# Redesigning an antibody Fv against a clostridial LpdD-like protein

A lysine on one of the target's helices was the most distinctive residue of this site, lying against two aromatic rings of the antibody and among several hydrogen-bonding groups. The target was an LpdD-like chaperone-like domain-containing protein from Clostridia, possibly one domain of it. All structures and binding effects described here came from computation, with none measured in a laboratory.

Target: METDNFWEIKKKLTFTEICVEVRRLGDDYHILVSGGECPHIGCTVLAIPRPSLDGSGKMSSTASVLNVTGHKDEEVCRYLAEKVSAGKKTTVVCTGGIHMDGITKEQIAEIVEAMRIIAGEIVDK

Starting Fv: VH: QVQLVQSGAEVKKPGSSVKVSCKASGYTLSDYFTHWVRQAPGQGLEWIGWILQLFDLIEYNEKFKGKATITADESTNTAYMELSSLRSEDTAVYYCARLSNDSEDQYWGQGTLVTVSS VL: DIQMTQSPSTLSASVGDRVTITCRSSQSLSYGNAKNFLEWYQQKPGKAPKLLIYKASNLASGVPARFSGSGSGTEFTLTISSLQPDDFATYYCFQNHYDSSTFGQGTKVEVK

In silico complex, binder last:
Amino acid sequence: METDNFWEIKKKLTFTEICVEVRRLGDDYHILVSGGECPHIGCTVLAIPRPSLDGSGKMSSTASVLNVTGHKDEEVCRYLAEKVSAGKKTTVVCTGGIHMDGITKEQIAEIVEAMRIIAGEIVDK
Amino acid sequence: QVQLVQSGAEVKKPGSSVKVSCKASGYTLSDYFTHWVRQAPGQGLEWIGWILQLFDLIEYNEKFKGKATITADESTNTAYMELSSLRSEDTAVYYCARLSNDSEDQYWGQGTLVTVSS
Amino acid sequence: DIQMTQSPSTLSASVGDRVTITCRSSQSLSYGNAKNFLEWYQQKPGKAPKLLIYKASNLASGVPARFSGSGSGTEFTLTISSLQPDDFATYYCFQNHYDSSTFGQGTKVEVK
Repeated sequence: METDNFWEIKKKLTFTEICVEVRRLGDDYHILVSGGECPHIGCTVLAIPRPSLDGSGKMSSTASVLNVTGHKDEEVCRYLAEKVSAGKKTTVVCTGGIHMDGITKEQIAEIVEAMRIIAGEIVDK
Repeated sequence: QVQLVQSGAEVKKPGSSVKVSCKASGYTLSDYFTHWVRQAPGQGLEWIGWILQLFDLIEYNEKFKGKATITADESTNTAYMELSSLRSEDTAVYYCARLSNDSEDQYWGQGTLVTVSS
Repeated sequence: DIQMTQSPSTLSASVGDRVTITCRSSQSLSYGNAKNFLEWYQQKPGKAPKLLIYKASNLASGVPARFSGSGSGTEFTLTISSLQPDDFATYYCFQNHYDSSTFGQGTKVEVK
């Protein structure tokens, strides 16, 4: 059931389907990412917004990561958490992961592009 | 205009280390795979590794694991490759490159000659 | 690691000759049933490599039509239909499909 406070985004790739479930908790977000050969919780990322350290005046975020499996699963969750936290100027938790070990560079590029699109959709909603 | 500009030639003694820089202009380096490739005098091209900084992904040729360290600095739009424990066999021209696998887009740095001699 | 083996290592030829270089991959470079992620590069002394062919058979912009690529899976061919003086160079196949990337050992095309 999709609502203003809960929806999902699905992106079909050539080798898997990525599912991102977004739950709004007040102004804050909880995001669940799944996909790959063996869906699982690989990490949990907390992102908190902050002004960028480069002096540009743009928003950025600070992430804290709790890994269950390995660093590769965390990269997609960290990306989403950081981008949404900076874009929405609020606290974001992202959990889950996408298994990327043993995949081709074409598959990696598909995941990267999908994550960019998904992050933009969440920020723009 | 996309451009990759590398640091200048280096002469090193065996056992030392070297760090080669690769500054990108005309695009955001962290959004693309940056490859490092070497070519010893009279020899073929040898792939060292790549970095995709956006997702903190790095991959090395097994031959260069423990030998090469690839990094990038988003604030300066620059990639780096460091070689440790240099030997005469490491004498080569080292290239950085942005290489697509799904299109004809490819951009090479001018190359950096590293000479290792006693 | 993926092995890429070119044949021959050196080729002597004359202007006007048809030149054929082969490249074999230890694993398939096919993706999505129709795409083969194999590239061909040309390199002249003192220069960075220049892309000729991408995805096995696509001619890069500005590359003369006498160059063509073919093959699929594990076996690929670069063909120069009528060798020109500018074509004496070293040619490399390259896979950028798997986590690691690999150049073939190179094929030097030289004057007979």

Numbering runs sequentially along each chain, and residues without a VH or VL label belong to the target. The lysine, Lys105, rested against VH Phe33 and VH Trp50 and hydrogen-bonded to CDR-L3. Its neighbor Glu106 met both antibody chains, while VH Phe55 covered a largely hydrophobic patch around Val76 and Val112.

## Trial 1: VL His97→Leu + Ser100→Thr + Ser101→Ala

With these three mutations, the binder was predicted to underperform the starting design. VL His97 had hydrogen-bonded to Glu106 and VL Ser101 to Lys105, while VL Ser100 only grazed the lysine. Leucine and alanine side chains cannot make such bonds, a plausible cost, but the variant had no reliable pose to check.

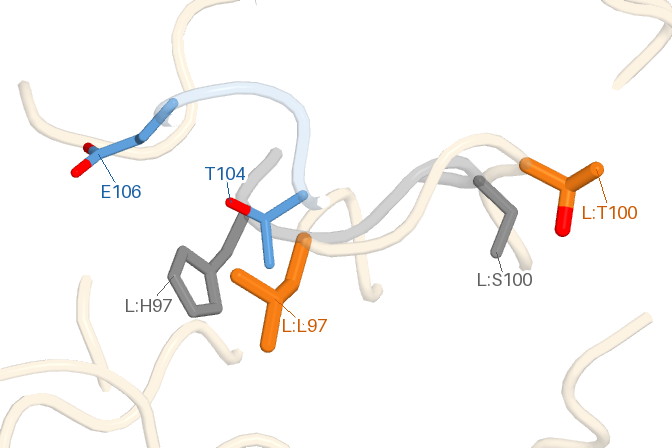
VL His97→Leu and Ser100→Thr near target Thr104 and Glu106, with old side chains gray, new ones orange and target residues blue. These views use one predicted model apiece and draw its polar contacts as dashes; the text follows the consensus of the predictions, so the two can differ.

## Trial 2: VH Leu52→Asp

I'd call this mutation a predicted loser for binding. VH Leu52 had lightly touched Ile108 and Val112, which offer a carboxylate no polar partner. The mismatch may have mattered, although the new binding geometry was uncertain.

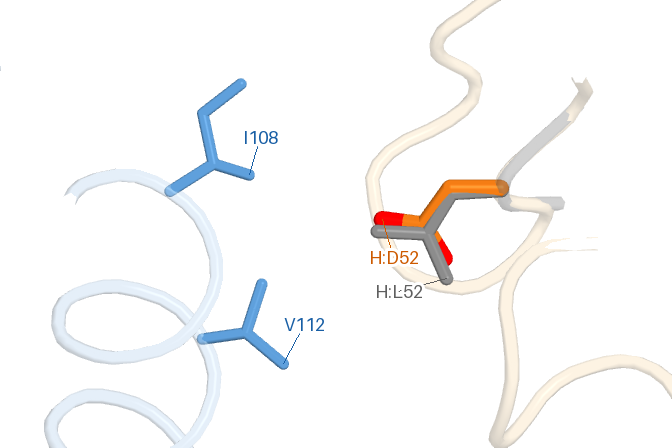
VH Leu52→Asp laid onto the earlier pose, beside target Ile108 and Val112.

## Trial 3: VH Asn101→Ala

The computed outcome of this mutation was a more stable complex, and it became the current lead. The asparagine had hydrogen-bonded to Glu106, whereas alanine leaned against Lys105. VL Tyr31 also lost contact with Glu106. A small nonpolar group beside the lysine's hydrocarbon stem apparently outweighed the lost bond.

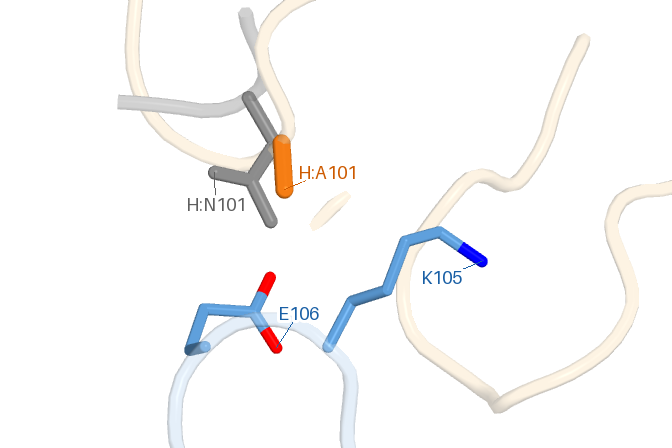
VH Asn101→Ala with target Lys105 and Glu106.

## Trial 4: VL His97→Gly

With this mutation, the binder was predicted to fall far behind the current lead. The histidine had contacted Thr104, hydrogen-bonded to Glu106 and formed a backbone-to-backbone bond with Lys105. Glycine removed the side chain and may have loosened the loop; no dependable pose emerged.

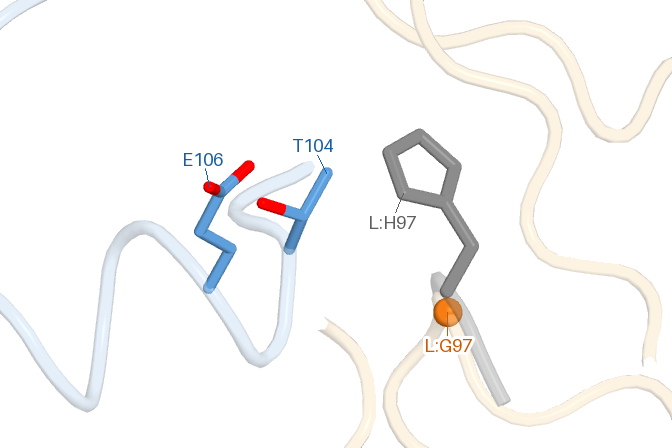
VL His97→Gly near target Thr104 and Glu106.

## Trial 5: VH Leu52→Trp + VL Ser101→Trp

I'd call this pair a heavy loser for predicted binding. Large rings replaced a leucine at the edge of Ile108 and Val112 and a serine bonded to Lys105. Crowding at either position was plausible, but the complex could not be modelled with confidence.

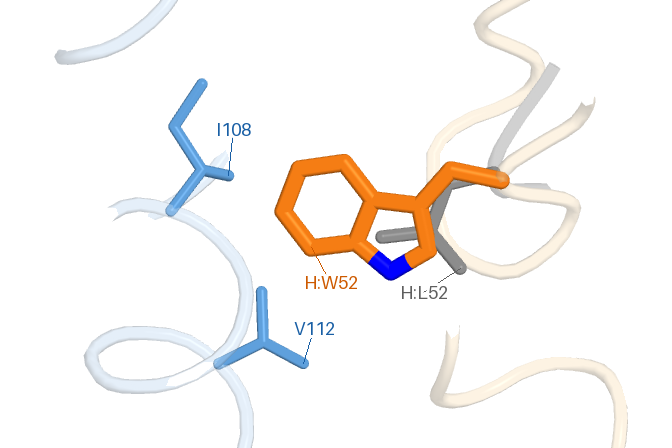
VH Leu52→Trp beside target Ile108 and Val112.

## Trial 6: VH Asp31→Tyr + VL Phe37→Tyr + VL Asn96→Ser

Together, these mutations were predicted to destabilize the complex severely. VH Asp31 had brushed Arg116, VL Phe37 had lain against Glu106, and VL Asn96 had hydrogen-bonded to Lys105. A shorter serine might not reach the lysine, though the unsettled pose left the cause open.

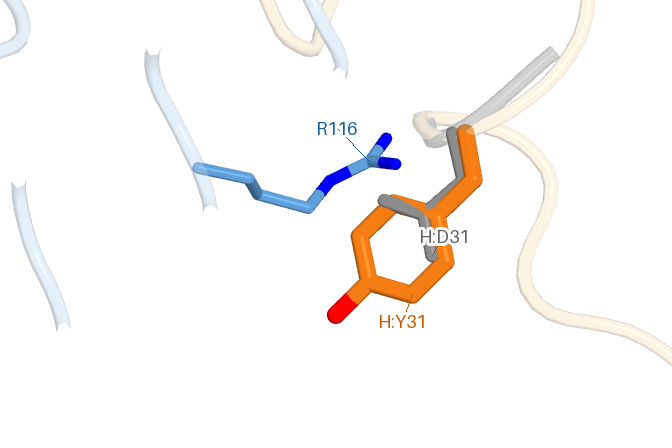
VH Asp31→Tyr laid onto the earlier pose, near target Arg116.

## Trial 7: VL Phe37→Tyr + Asn96→Asp + His97→Leu

This triple mutant was expected to underperform the current lead. All three original residues had contacted Lys105 or Glu106. Aspartate could in principle pair with the lysine, but it also brought negative charge toward the glutamate, and leucine gave up histidine's side-chain bond. No trustworthy pose distinguished these effects.

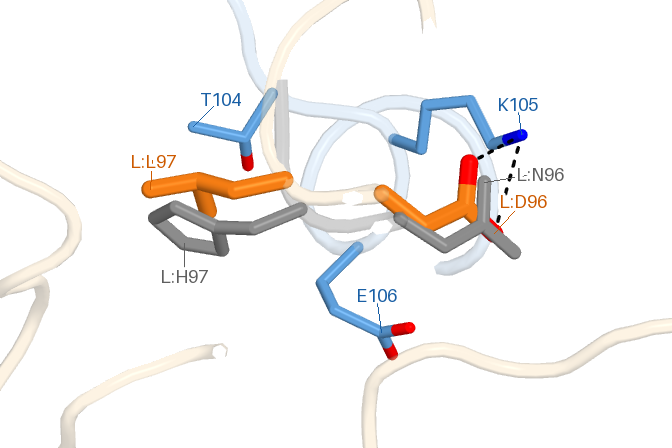
VL His97→Leu and Asn96→Asp around target Thr104, Lys105 and Glu106.

## Trial 8: VH Leu52→Met + Leu54→Gly + Phe55→Tyr

I'd call this combination a loser for modelled binding. VH Leu54 had rested on Tyr79, and VH Phe55 on Glu75, Val76, Tyr79, Val112 and Met115. Removing one side chain, adding a hydroxyl to another and reshaping VH Leu52 could each have disturbed this hydrophobic cluster. The new contacts remained unresolved.

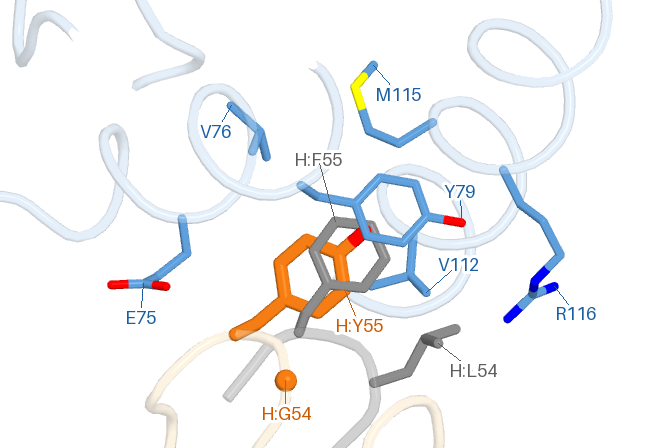
VH Phe55→Tyr and Leu54→Gly with target Glu75, Val76, Tyr79, Val112, Met115 and Arg116.

## Trial 9: VH Phe55→His

The predicted outcome of this mutation was a much less stable complex. Histidine kept a ring, but a smaller, more polar one, probably a poor match for the valines and methionine that phenylalanine had covered. The model found no convincing placement for the variant.

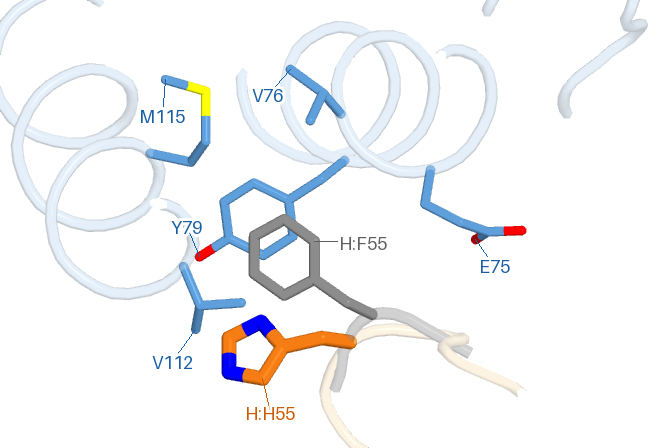
VH Phe55→His among target Glu75, Val76, Tyr79, Val112 and Met115.

## Trial 10: VH Asp31→Tyr

With this mutation alone, the binder was predicted to outperform the current lead, and it was carried forward. Aspartate had scarcely reached Arg116, whereas tyrosine lay against it. VH Leu54 also gained contact with Val112, and VH Phe55 with Ile111. Here a broad ring seemed more useful than a distant opposite charge, suggesting that the trouble in trial 6 involved the VL mutations.

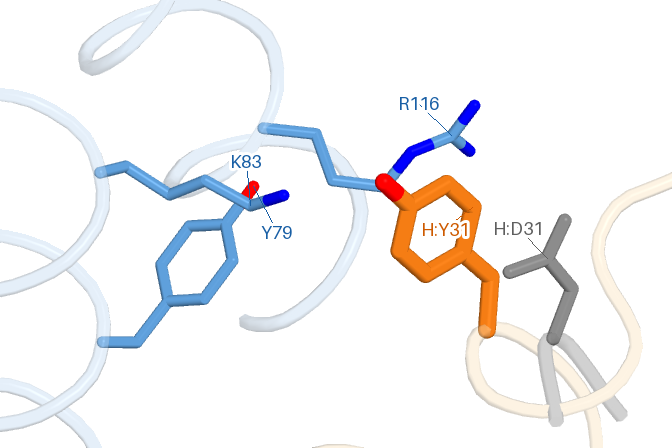
VH Asp31→Tyr near target Tyr79, Lys83 and Arg116.

## Trial 11: VH Asp102→Pro

I'd call this mutation a major predicted loss for binding. VH Asp102 had made only glancing contact with Glu106, so lost contacts explained little. Proline's rigid backbone may have distorted CDR-H3, but there was no firm pose to confirm it.

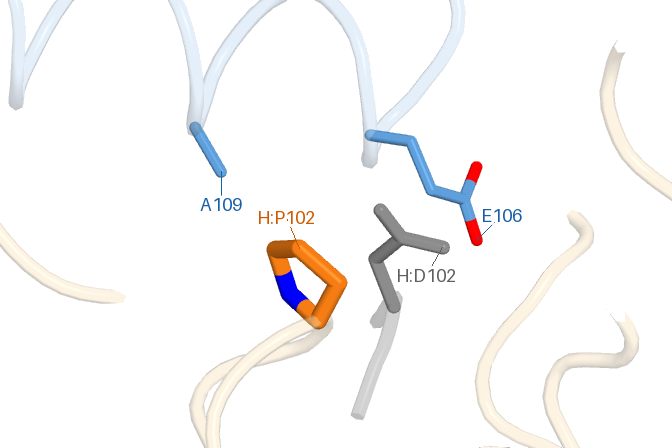
VH Asp102→Pro near target Glu106 and Ala109.

## Trial 12: VH Gln53→Leu + VH Leu54→Val + VL His97→Gly

These mutations were computed to stabilize the complex, and all three entered the current lead. VH position 53 had no steady target contact before or after, and VH Val54 kept leucine's contacts with Tyr79 and Val112. VH Tyr31 gained contact with both, including a hydrogen bond to Tyr79, perhaps because valine left it more room.

VL Gly97 kept the backbone bond to Lys105 but gave up Thr104 and Glu106. Also lost were the VH Asp56 salt bridge to Arg78, the VH Ala101 contact with Glu106 and a VL Asp99 backbone bond to Lys105. The glycine that fared so badly in trial 4 was thus tolerated in this background, though no single mutation could be credited.

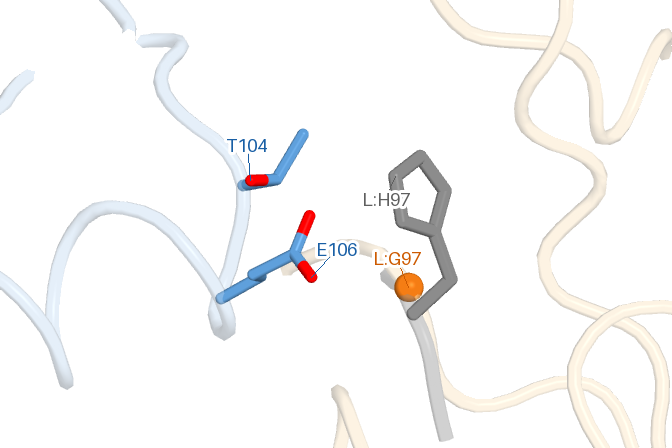
VL His97→Gly beside target Thr104 and Glu106.

## Trial 13: VH Leu52→Ile

With this mutation, the binder was predicted to trail the current lead by a wide margin. Isoleucine still grazed Val112 but no longer Ile108. VH Phe55 lost Met100, and VH Leu57 lost Ile108. Since even an isomer did poorly, leucine's particular shape probably helped position the surrounding loop.

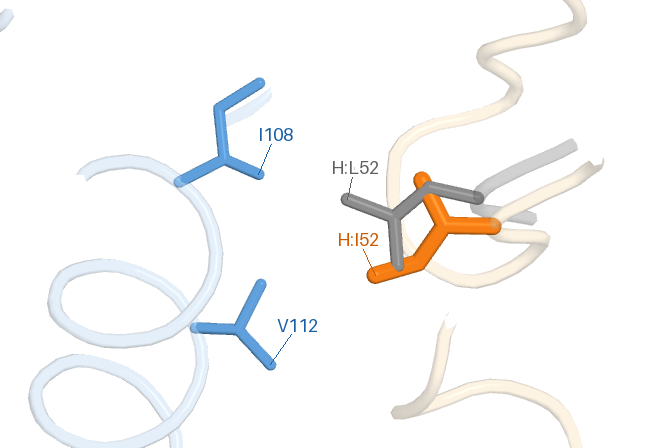
VH Leu52→Ile with target Ile108 and Val112.

## Trial 14: VH Asp102→Gly + VL Asn33→Asp

I'd call this pair a predicted winner for binding, and both mutations were kept. VH Asp102 had by now come up against the like-charged Glu106, which glycine only brushed. VL position 33 made no steady target contact in either form. VL Tyr98 gained Ile103, while VL Lys35 lost its close packing with Glu106. Relieving repulsion without proline's rigidity was a plausible explanation, though glycine was never tested alone.

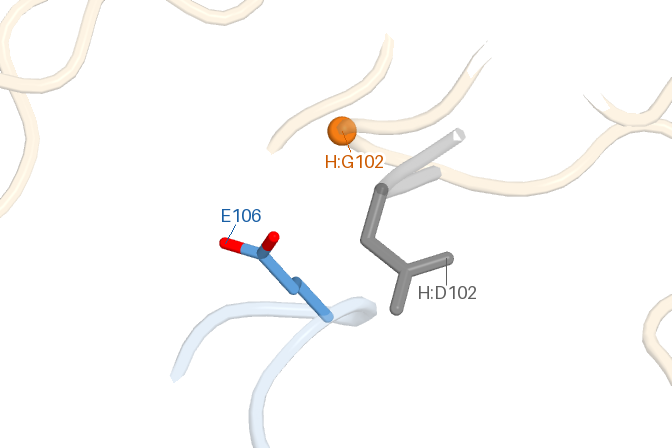
VH Asp102→Gly beside target Glu106.

## Trial 15: VH Asp56→Asn + VL Phe37→Tyr + VL Tyr98→Ala

The modelled outcome of these mutations was a more stable complex, which became the current lead. VH Asn56 hydrogen-bonded to Glu75, where aspartate had faced a like charge. VL Tyr37 kept its contacts with Thr104 and Glu106 and added a hydrogen bond to the glutamate. VL Ala98 largely surrendered tyrosine's hold on target Gly102, Ile103 and Thr104.

Elsewhere, VH Ala101 regained Glu106, VL Ser100 gained a backbone bond to Lys105, and VL Lys35 lost its salt bridge to Glu106. Neutral donors appeared to suit both glutamates, but the three contributions were not separated.

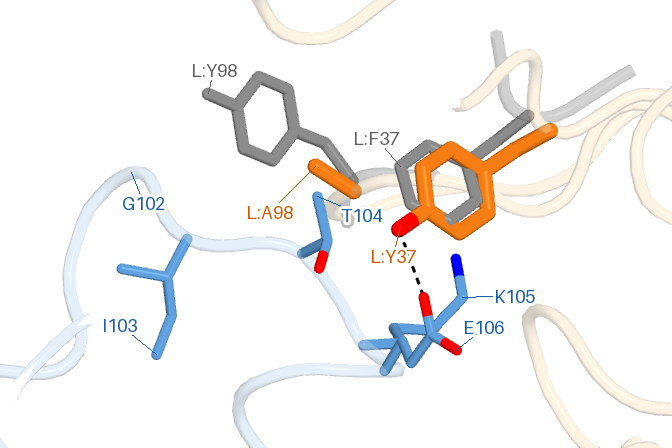
VL Tyr98→Ala and Phe37→Tyr along target Gly102, Ile103, Thr104, Lys105 and Glu106.

## Trial 16: VH Phe55→Lys + VL Ala98→Gln

This double mutant was predicted to underperform the current lead. VH Lys55 still contacted Glu75 and Val112 but lost Val76, Met100 and Ile111. VL Gln98 added a hydrogen bond to the backbone of target Gly102. However, the bonds from VH Asn56 to Glu75 and VL Ser100 to Lys105 disappeared, as did the VH Leu57 contact with Ile108. Reduced hydrophobic coverage was the likelier cause, consistent with trial 9.

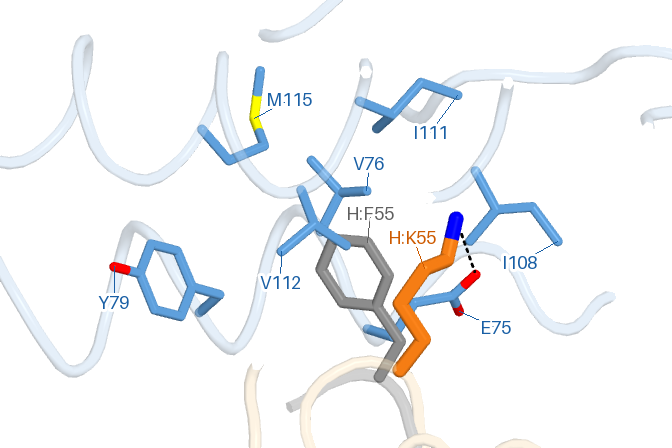
VH Phe55→Lys among target Glu75, Val76, Tyr79, Ile108, Ile111, Val112 and Met115.

## The final design and what the target wants

The best design came from trial 15, with a confidently modelled interface and predicted binding far better than at the start. It combined the mutations from trials 3, 10, 12, 14 and 15.

Final Fv: VH: QVQLVQSGAEVKKPGSSVKVSCKASGYTLSYYFTHWVRQAPGQGLEWIGWILLVFNLIEYNEKFKGKATITADESTNTAYMELSSLRSEDTAVYYCARLSAGSEDQYWGQGTLVTVSS VL: DIQMTQSPSTLSASVGDRVTITCRSSQSLSYGDAKNYLEWYQQKPGKAPKLLIYKASNLASGVPARFSGSGSGTEFTLTISSLQPDDFATYYCFQNGADSSTFGQGTKVEVK

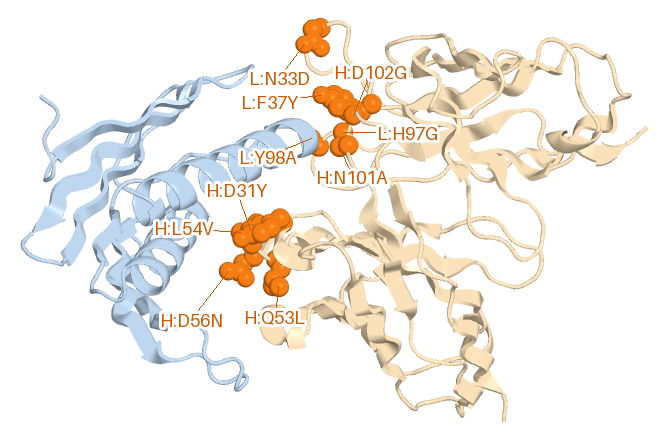
The final complex, with the target pale blue, the binder pale orange and side chains that differ from the start as orange spheres.

The predictions favored enclosing Lys105, with VH Phe33, Trp50 and Ala101 alongside it and hydrogen bonds from VL Asn96, Ser101 and the CDR-L3 backbone. On the hydrophobic patch, they favored phenylalanine at VH 55, leucine specifically at VH 52, and a nonpolar side chain such as valine at VH 54. Tyrosine at VH 31 usefully spanned Tyr79, Val112 and Arg116. The glutamates were best served by hydrogen-bond donors or positive charge: VH Asn56 for Glu75, and VL Tyr37 and Lys55 for Glu106.

The predictions argued against polar replacements on the hydrophobic patch, acidic side chains facing the glutamates, and proline at VH 102. Every variant that altered VL Asn96 or Ser101 also fared worse, though always alongside other mutations. Removing VL His97 was favored only in combination, so that change should be judged in the design that will carry it.